The starting design is a 90-residue helical minibinder directed at an Abi family protein from Kocuria rhizophila. All structures and binding effects described here are computed, and only experiments could confirm them.

Target sequence: MSAAHHRSRTRGHDFYAKPPLSHRQMVDQLVGRGLEIPDGQRAERYMRHIGYYRLSPYMIPFQTHDGSHEFLPGATFDDVLGLYVFDRQLRLLVLDAVERVEAAVG

Starting binder sequence: MKKYKEFMKFQLKRFKILLLAELLKIDDDDDDDEVVKKVLDDIKKNLYKIYYKFADQNGNKEYFDERLEEFSKLLDEVEEEYKEEKKKKK

Modelled complex:
């Protein structure tokens, strides 16, 4: 199905790529892959501020390993977000430590 | 899963390199070992605070347990590598 739609590449390189998905469309895509998203507007706000690229590595633990990108049963948006937020707080911890060391030096 | 583990290894490696590099900038006398140890101990204490905040509120306890262990090990490695680099300068 999708392969036939992608054959539009014969028109020129500027039209081969699909338009970027809106944040609403990104949320809908994740729901279609089986991710539970009880509050779609909240998820949309997170997608707008964080970006799909930054969140997507944290989706992998909740997806099948067959290349389909389908989510495992029971996976939720908050599961994905929880991993992202935790790792971001670890990064901030390291940056704070670096700033404290820089202040000590001088 | 292998792609995910490689991503996390890369992030932890970057954190280790950055932290060690900054600690070595203060290393010009013997009193800095105590400062470095206190900094690393404070980071470890804050790591546990972050862990407990998220472990209670998320269904991903196994993920957070693994991150806690990996980051705690990273801090121990930074301390050991800091000490080894100081020995090379003496």

The binder lays three helices across a largely hydrophobic surface. At one end, its Met1, Tyr4 and Phe7 meet the target segment from Pro57 to His65. In the middle, binder Ile50, Phe54, Phe64 and Arg67 surround target Phe86, while binder Phe15 and Phe71 share target Val94. At the other end, binder Leu23, Ile26 and Val39 gather around target Val101, and binder Asp42 forms a salt bridge with target Arg100. This design is the initial reference, meaning the best design so far, on which each trial is built and against which it is judged.

Trial 1, V39Y, leaves predicted binding about the same. Val39 in binder helix 2 rests against target Val101. Tyrosine keeps that contact, reaches target Arg100 and hydrogen-bonds to the backbone of target Ala97. There is apparently room for a ring, but the added contacts bring no clear benefit, so Val39 stays.

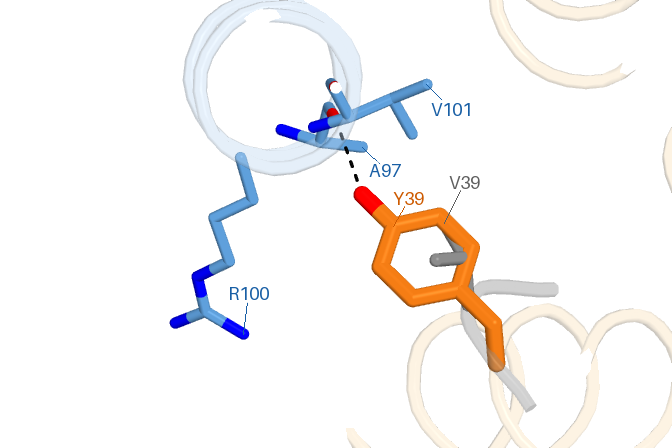
V39Y beside target Ala97, Arg100 and Val101, with the old side chain in gray, the new one in orange and target residues in blue. Dashes in these pictures mark polar contacts in a single prediction; only those that persist from model to model count as bonds in the text.

With I50N, trial 2 is predicted to bind worse. Ile50 in binder helix 2 lies against target Phe86, Gln89 and Leu93, and the asparagine variant cannot be placed reliably on the target. A short, polar amide is probably a poor substitute for hydrocarbon on this mostly nonpolar patch.

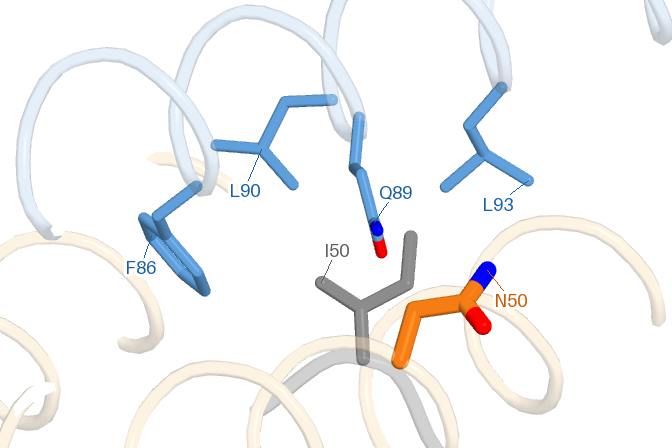
I50N overlaid on the reference pose, with target Phe86, Gln89, Leu90 and Leu93.

In trial 3, Y51L is predicted to be damaging. Tyr51 in binder helix 2 only grazes target Phe86, yet leucine leaves the binding arrangement uncertain. So faint a contact does not explain the result; the ring may instead support the binder's own helices.

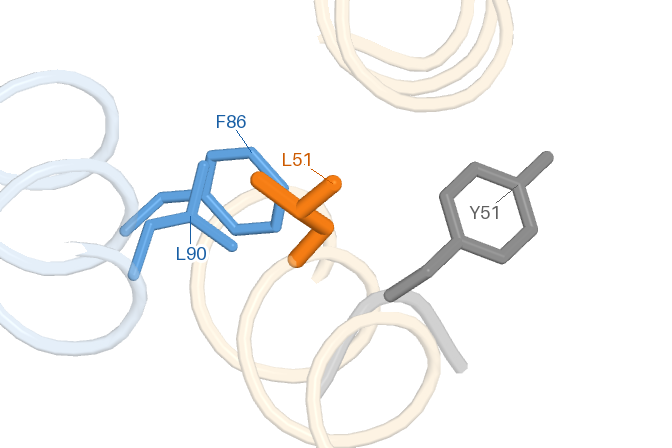
Y51L superimposed on the reference pose near target Phe86 and Leu90.

Trial 4 introduces F64A, and predicted binding is weaker. Phe64 in binder helix 3 covers target Leu83 and Phe86, whereas the alanine variant has no dependable placement. Cutting the ring back to a methyl group plausibly leaves a gap in the hydrophobic center of the interface.

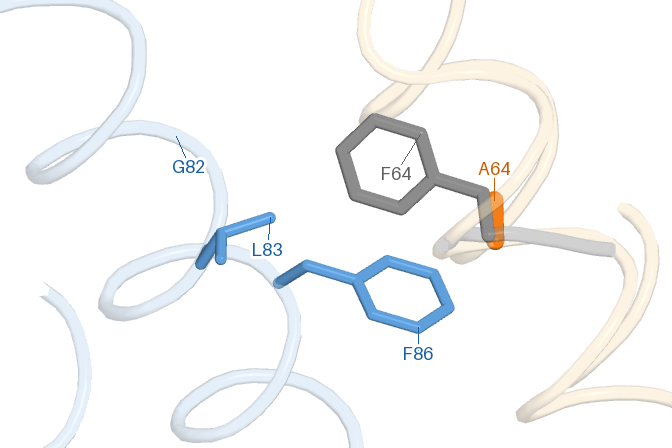
F64A laid onto the reference pose, with target Gly82, Leu83 and Phe86.

Trial 5 combines I26W/D42W/R67A and is less likely to bind, by the model. In the reference, binder loop residue Ile26 touches target Val101 and Val105, binder Asp42 pairs with target Arg100, and binder Arg67 leans on target Phe86. The variant has no well-defined pose. Added bulk, the removed charge pair or the shortened side chain at 67 could each be responsible.

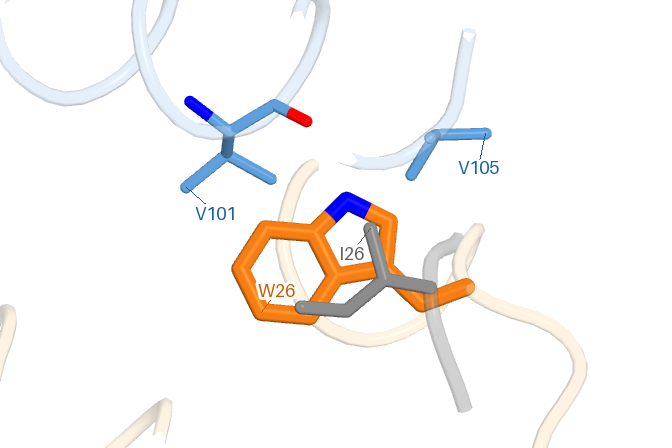
I26W overlaid on the reference pose beside target Val101 and Val105.

F71Y, in trial 6, is predicted to boost binding. Both rings sit on binder helix 3 against target Leu90 and Val94. The gains appear elsewhere, as binder Tyr4, Leu19 and Leu47 pick up target Pro57, Val98 and Leu90, respectively. The hydroxyl has no evident target partner in this structure, so the benefit may come from a small shift in how the binder sits. This variant becomes the reference.

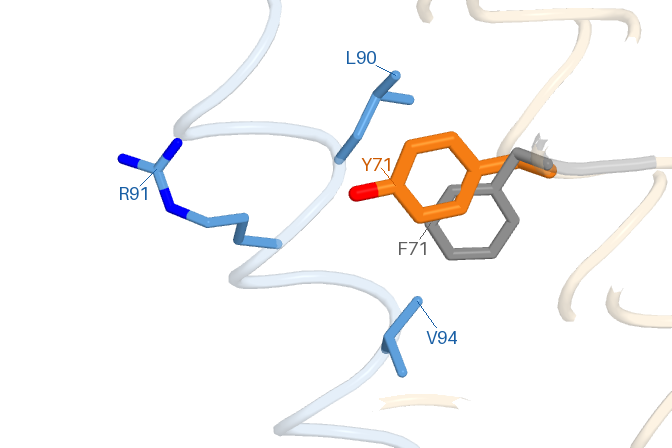
F71Y with target Leu90, Arg91 and Val94.

Trial 7 makes the substitution F15L, and predicted binding is much stronger. On binder helix 1, leucine meets the same target residues as phenylalanine: Arg91, Val94 and Leu95. The contacts alone therefore do not explain the large gain. One possibility is that a smaller, branched side chain nests against the target helix more comfortably than a rigid ring. Leu15 is carried forward.

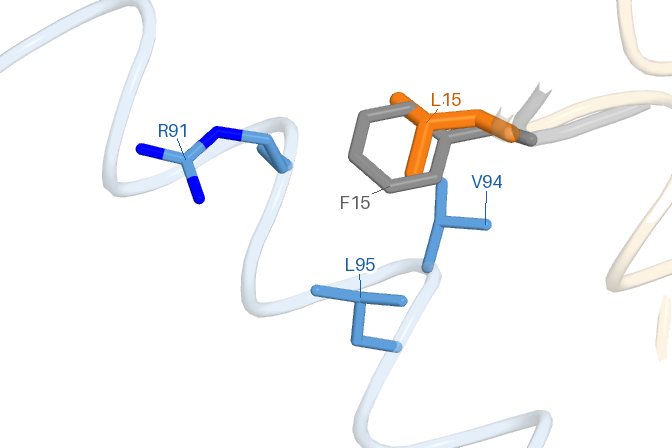
F15L with target Arg91, Val94 and Leu95.

In trial 8, V35Y is predicted to be advantageous. Val35 in binder helix 2 has no lasting contact with the target, while the longer tyrosine just brushes target Arg100, Val101 and Ala104. It may help cover the rim of the interface, although such light contacts make that explanation tentative. Tyr35 joins Leu15 and Tyr71 in the reference.

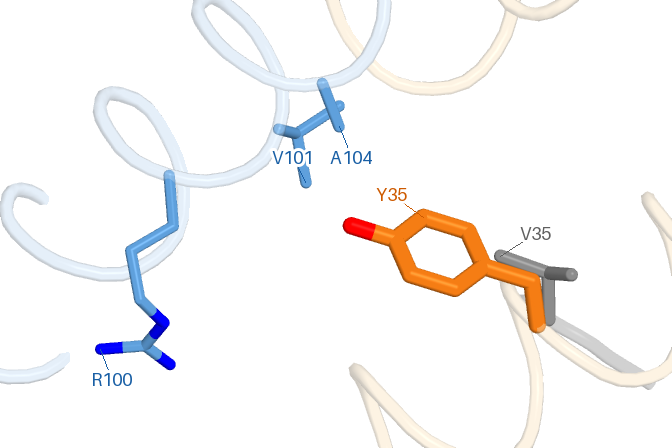
V35Y near target Arg100, Val101 and Ala104.

Trial 9, I50Q, is predicted to diminish binding. Binder Ile50 now spans target Phe86, Gln89, Leu90 and Leu93, of which glutamine keeps only Gln89 and Leu90. Binder Ile43 also loses target Leu93. As with asparagine, an amide seems ill suited to these hydrophobic neighbors, and the reference is unchanged.

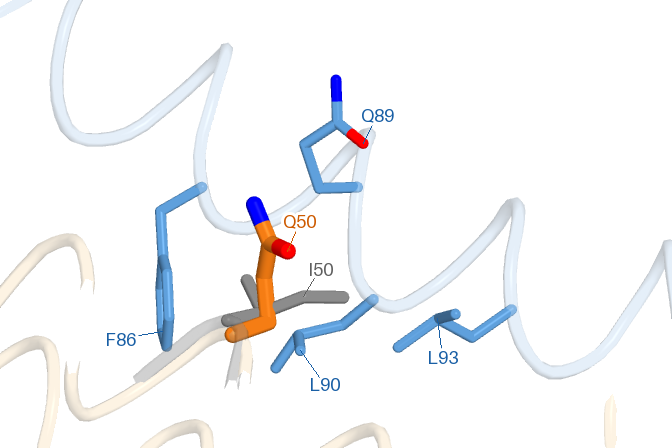
I50Q among target Phe86, Gln89, Leu90 and Leu93.

With M1Y/E22R/R67H, trial 10 is predicted to bind far worse. At the binder's N-terminus, tyrosine keeps the backbone hydrogen bond to target His65 but loses methionine's contact with target Pro61. Binder Arg22 gains a salt bridge to target Glu102. Binder His67 gives up arginine's salt bridge to target Asp87, though binder Tyr71 now hydrogen-bonds to that acid. Binder Met8, Lys25 and Tyr63 also lose target Tyr58, Val105 and Leu83, respectively. The new polar contacts do not rescue the combination, and no single substitution can be blamed.

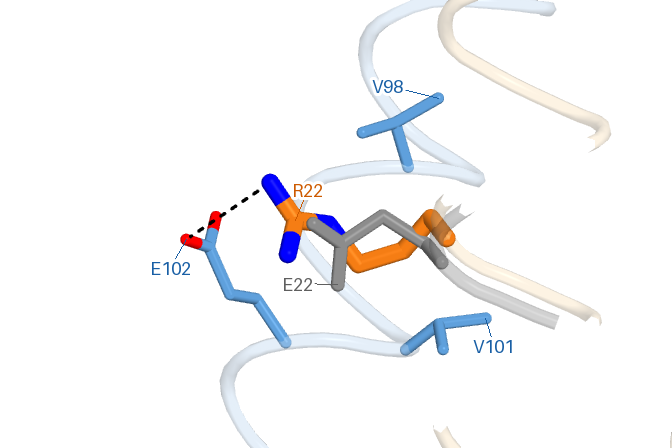
E22R with target Val98, Val101 and Glu102.

Trial 11 combines L47F/I50T/Y63P and is more likely to bind, by the model. On binder helix 2, Phe47 extends leucine's contact with target Leu90 to Leu93 and Val94. Binder Thr50 releases target Leu93 but, unlike glutamine, retains target Phe86. On binder helix 3, Pro63 keeps target Leu83 and trades Phe86 for Pro61 and Phe62. Binder Phe54 and Phe64 reach target Gly82, and binder Tyr71 hydrogen-bonds to target Asp87, while some contacts lapse, including binder Ile43 with target Leu93. The new ring may cover the surface that threonine vacates, but the credit belongs to the set, and all three substitutions enter the reference.

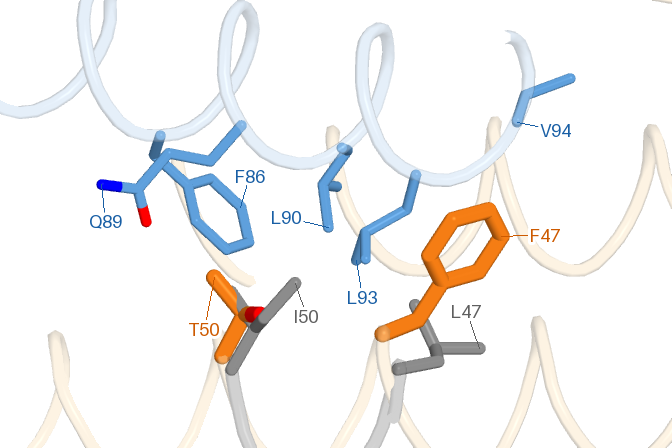
I50T and L47F with target Phe86, Gln89, Leu90, Leu93 and Val94.

For trial 12, Y4F/V39K/F54M, predicted binding is weaker. Binder Phe4 adds target Tyr58 to tyrosine's contacts. Binder Lys39 only skims target Val101, where valine sits firmly, and binder Met54 keeps target Val85 and Phe86 but loses Gly82 and Gln89. Thinner packing along helix 2 is a plausible cause, though the effects are not separated here.

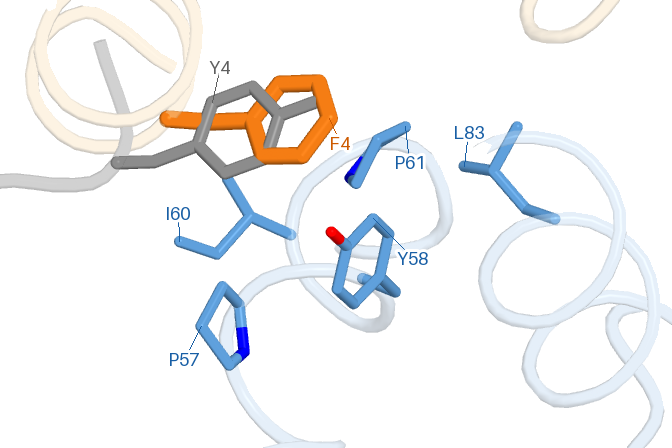
Y4F with target Pro57, Tyr58, Ile60, Pro61 and Leu83.

F64I, in trial 13, is predicted to be tolerated, with no clear gain. Isoleucine loses target Gly82 but still covers Leu83 and Phe86, and binder Leu68 also settles against target Phe86. Set beside the alanine result, this suggests that position 64 needs hydrophobic bulk more than aromaticity. The reference keeps Phe64.

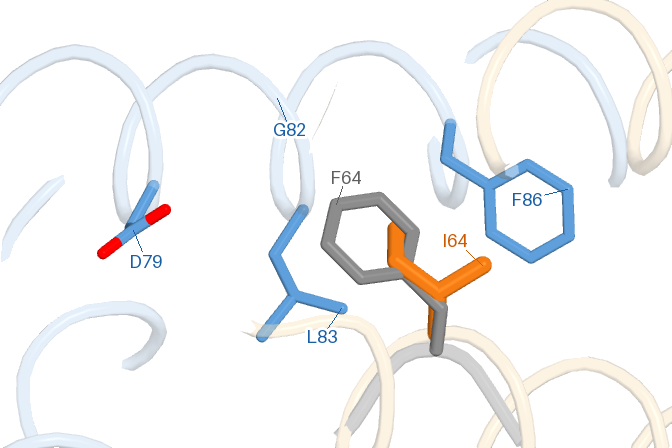
F64I with target Asp79, Gly82, Leu83 and Phe86.

Trial 14, E22A, is predicted to bind about as well as the reference. Glu22 in binder helix 1 lies against target Val98, Val101 and the like-charged Glu102. Alanine loses Val98 but removes the acid, and binder Lys25 forms a salt bridge with target Glu102. Better electrostatics may offset the lost packing. Glu22 stays.

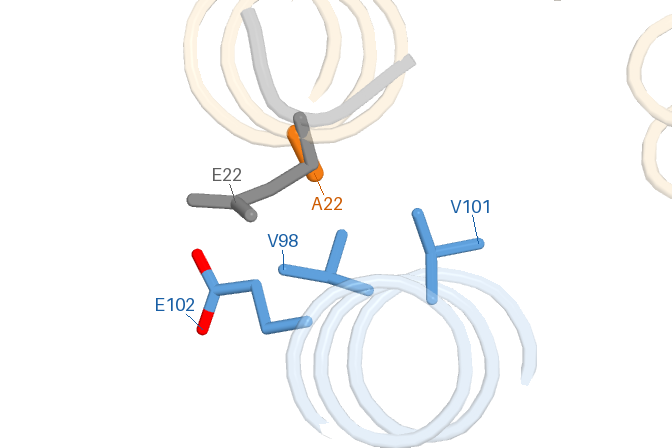
E22A with target Val98, Val101 and Glu102.

Trial 15 takes Y4F alone, and predicted binding is essentially unchanged. On binder helix 1, phenylalanine keeps target Pro57, Ile60 and Pro61 and adds Tyr58, so the hydroxyl seems dispensable. This points toward V39K, F54M or a combined effect as the source of the loss in trial 12. Tyr4 is retained.

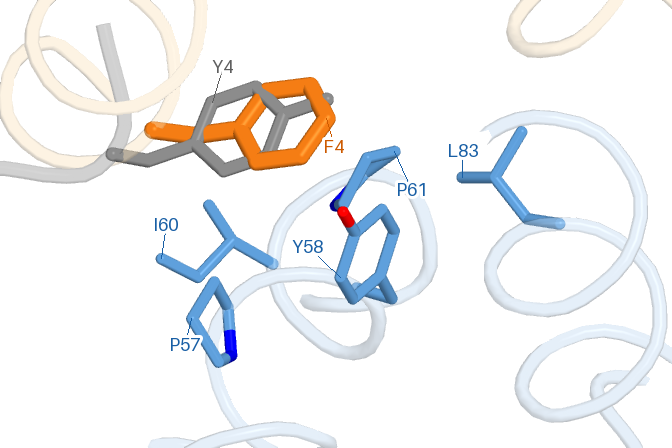
Y4F beside target Pro57, Tyr58, Ile60, Pro61 and Leu83.

In trial 16, E62K is predicted to be neutral. Neither glutamate nor lysine at this site on binder helix 3 engages the target consistently, which probably explains why reversing the charge matters so little. Binder Asn60 regains target Phe62, but the reference stands.

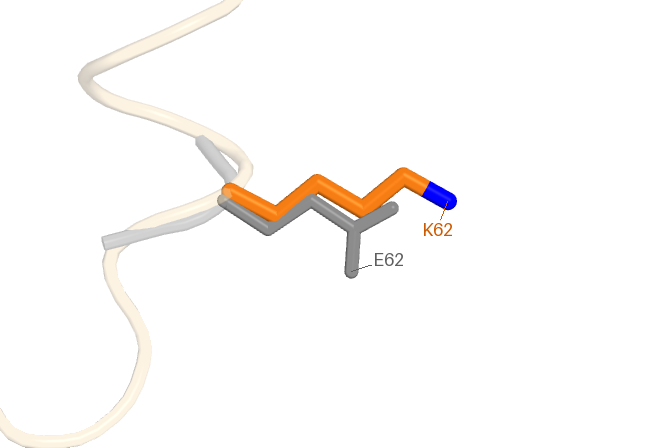
E62K on the binder, with no target residue close enough to be drawn.

With L68W, trial 17 is predicted to bind worse. Leu68 in binder helix 3 makes only glancing contact with target Phe86. Tryptophan meets that ring more fully, while binder Glu22 loses contact with target Glu102. These changes do not readily explain the outcome, although the bulky indole might crowd its binder neighbors. Leu68 is kept.

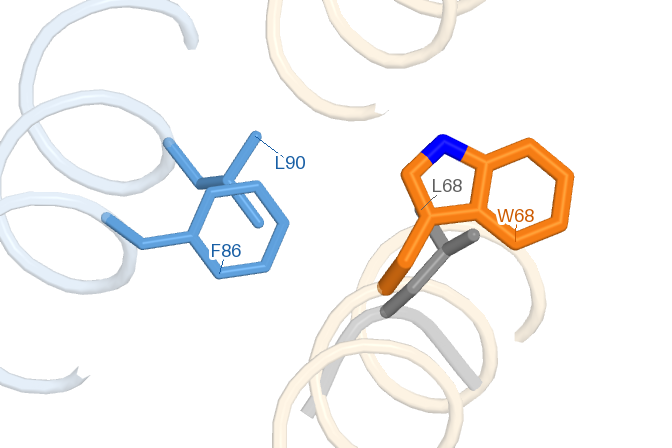
L68W with target Phe86 and Leu90.

Trial 18, T50Y/P63M/R67Y, is predicted to be severely damaging. In the reference, binder Thr50 fits against target Phe86, Gln89 and Leu90, binder Pro63 meets target Pro61, Phe62 and Leu83, and binder Arg67 forms a salt bridge with target Asp87. No trustworthy pose emerges for the variant. Crowding around target Phe86 and removal of the positive charge are both plausible causes, but neither is isolated.

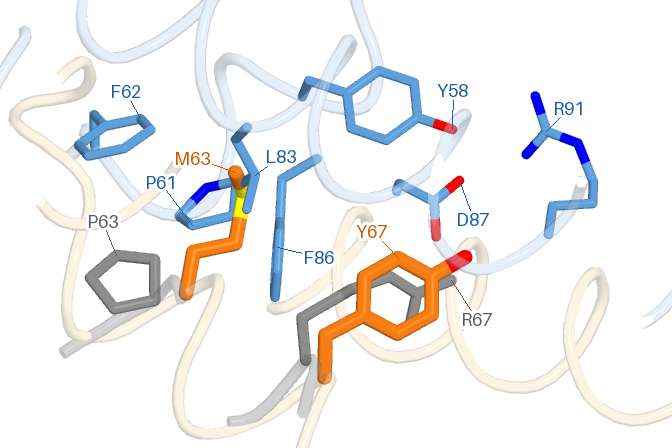
R67Y and P63M overlaid on the reference pose, with target Tyr58, Pro61, Phe62, Leu83, Phe86, Asp87 and Arg91.

The best design overall is the reference set in trial 11, carrying F15L/V35Y/L47F/I50T/Y63P/F71Y. It is predicted to bind far better than the starting design, and its interface is modelled with confidence.

Final binder sequence: MKKYKEFMKFQLKRLKILLLAELLKIDDDDDDDEYVKKVLDDIKKNFYKTYYKFADQNGNKEPFDERLEEYSKLLDEVEEEYKEEKKKKK

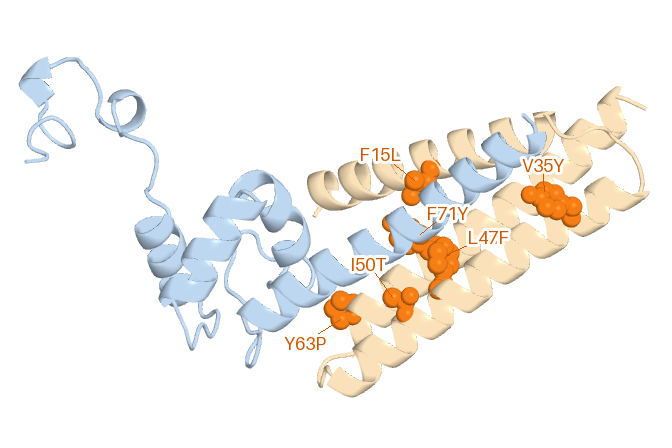
The whole final complex, with the target in pale blue, the binder in pale orange and side chains that differ from the start as orange spheres.

For this target, the predictions favor well-fitted hydrophobic cover along the helix running from its Leu83 to Val105. Around target Phe86, that means a substantial nonpolar side chain at binder position 64, either phenylalanine or isoleucine, with Tyr51 and probably Phe54 left in place. Around target Leu90 and Val94, binder position 15 strongly favors leucine over phenylalanine, and position 71 favors tyrosine. Binder Phe47, Thr50 and Pro63 are favored as a group. Target Asp87 is met by a hydrogen bond from binder Tyr71 and a salt bridge from binder Arg67; every variant lacking that arginine is predicted to bind worse, though each also carries other substitutions.

At the edges, the predictions favor tyrosine at binder position 35, accept tyrosine or phenylalanine at 4, and allow some latitude at 22, 39 and 62. They argue against amides at 50, leucine at 51, alanine at 64 and tryptophan at 68, all of which alter the binder's surface around target Phe86.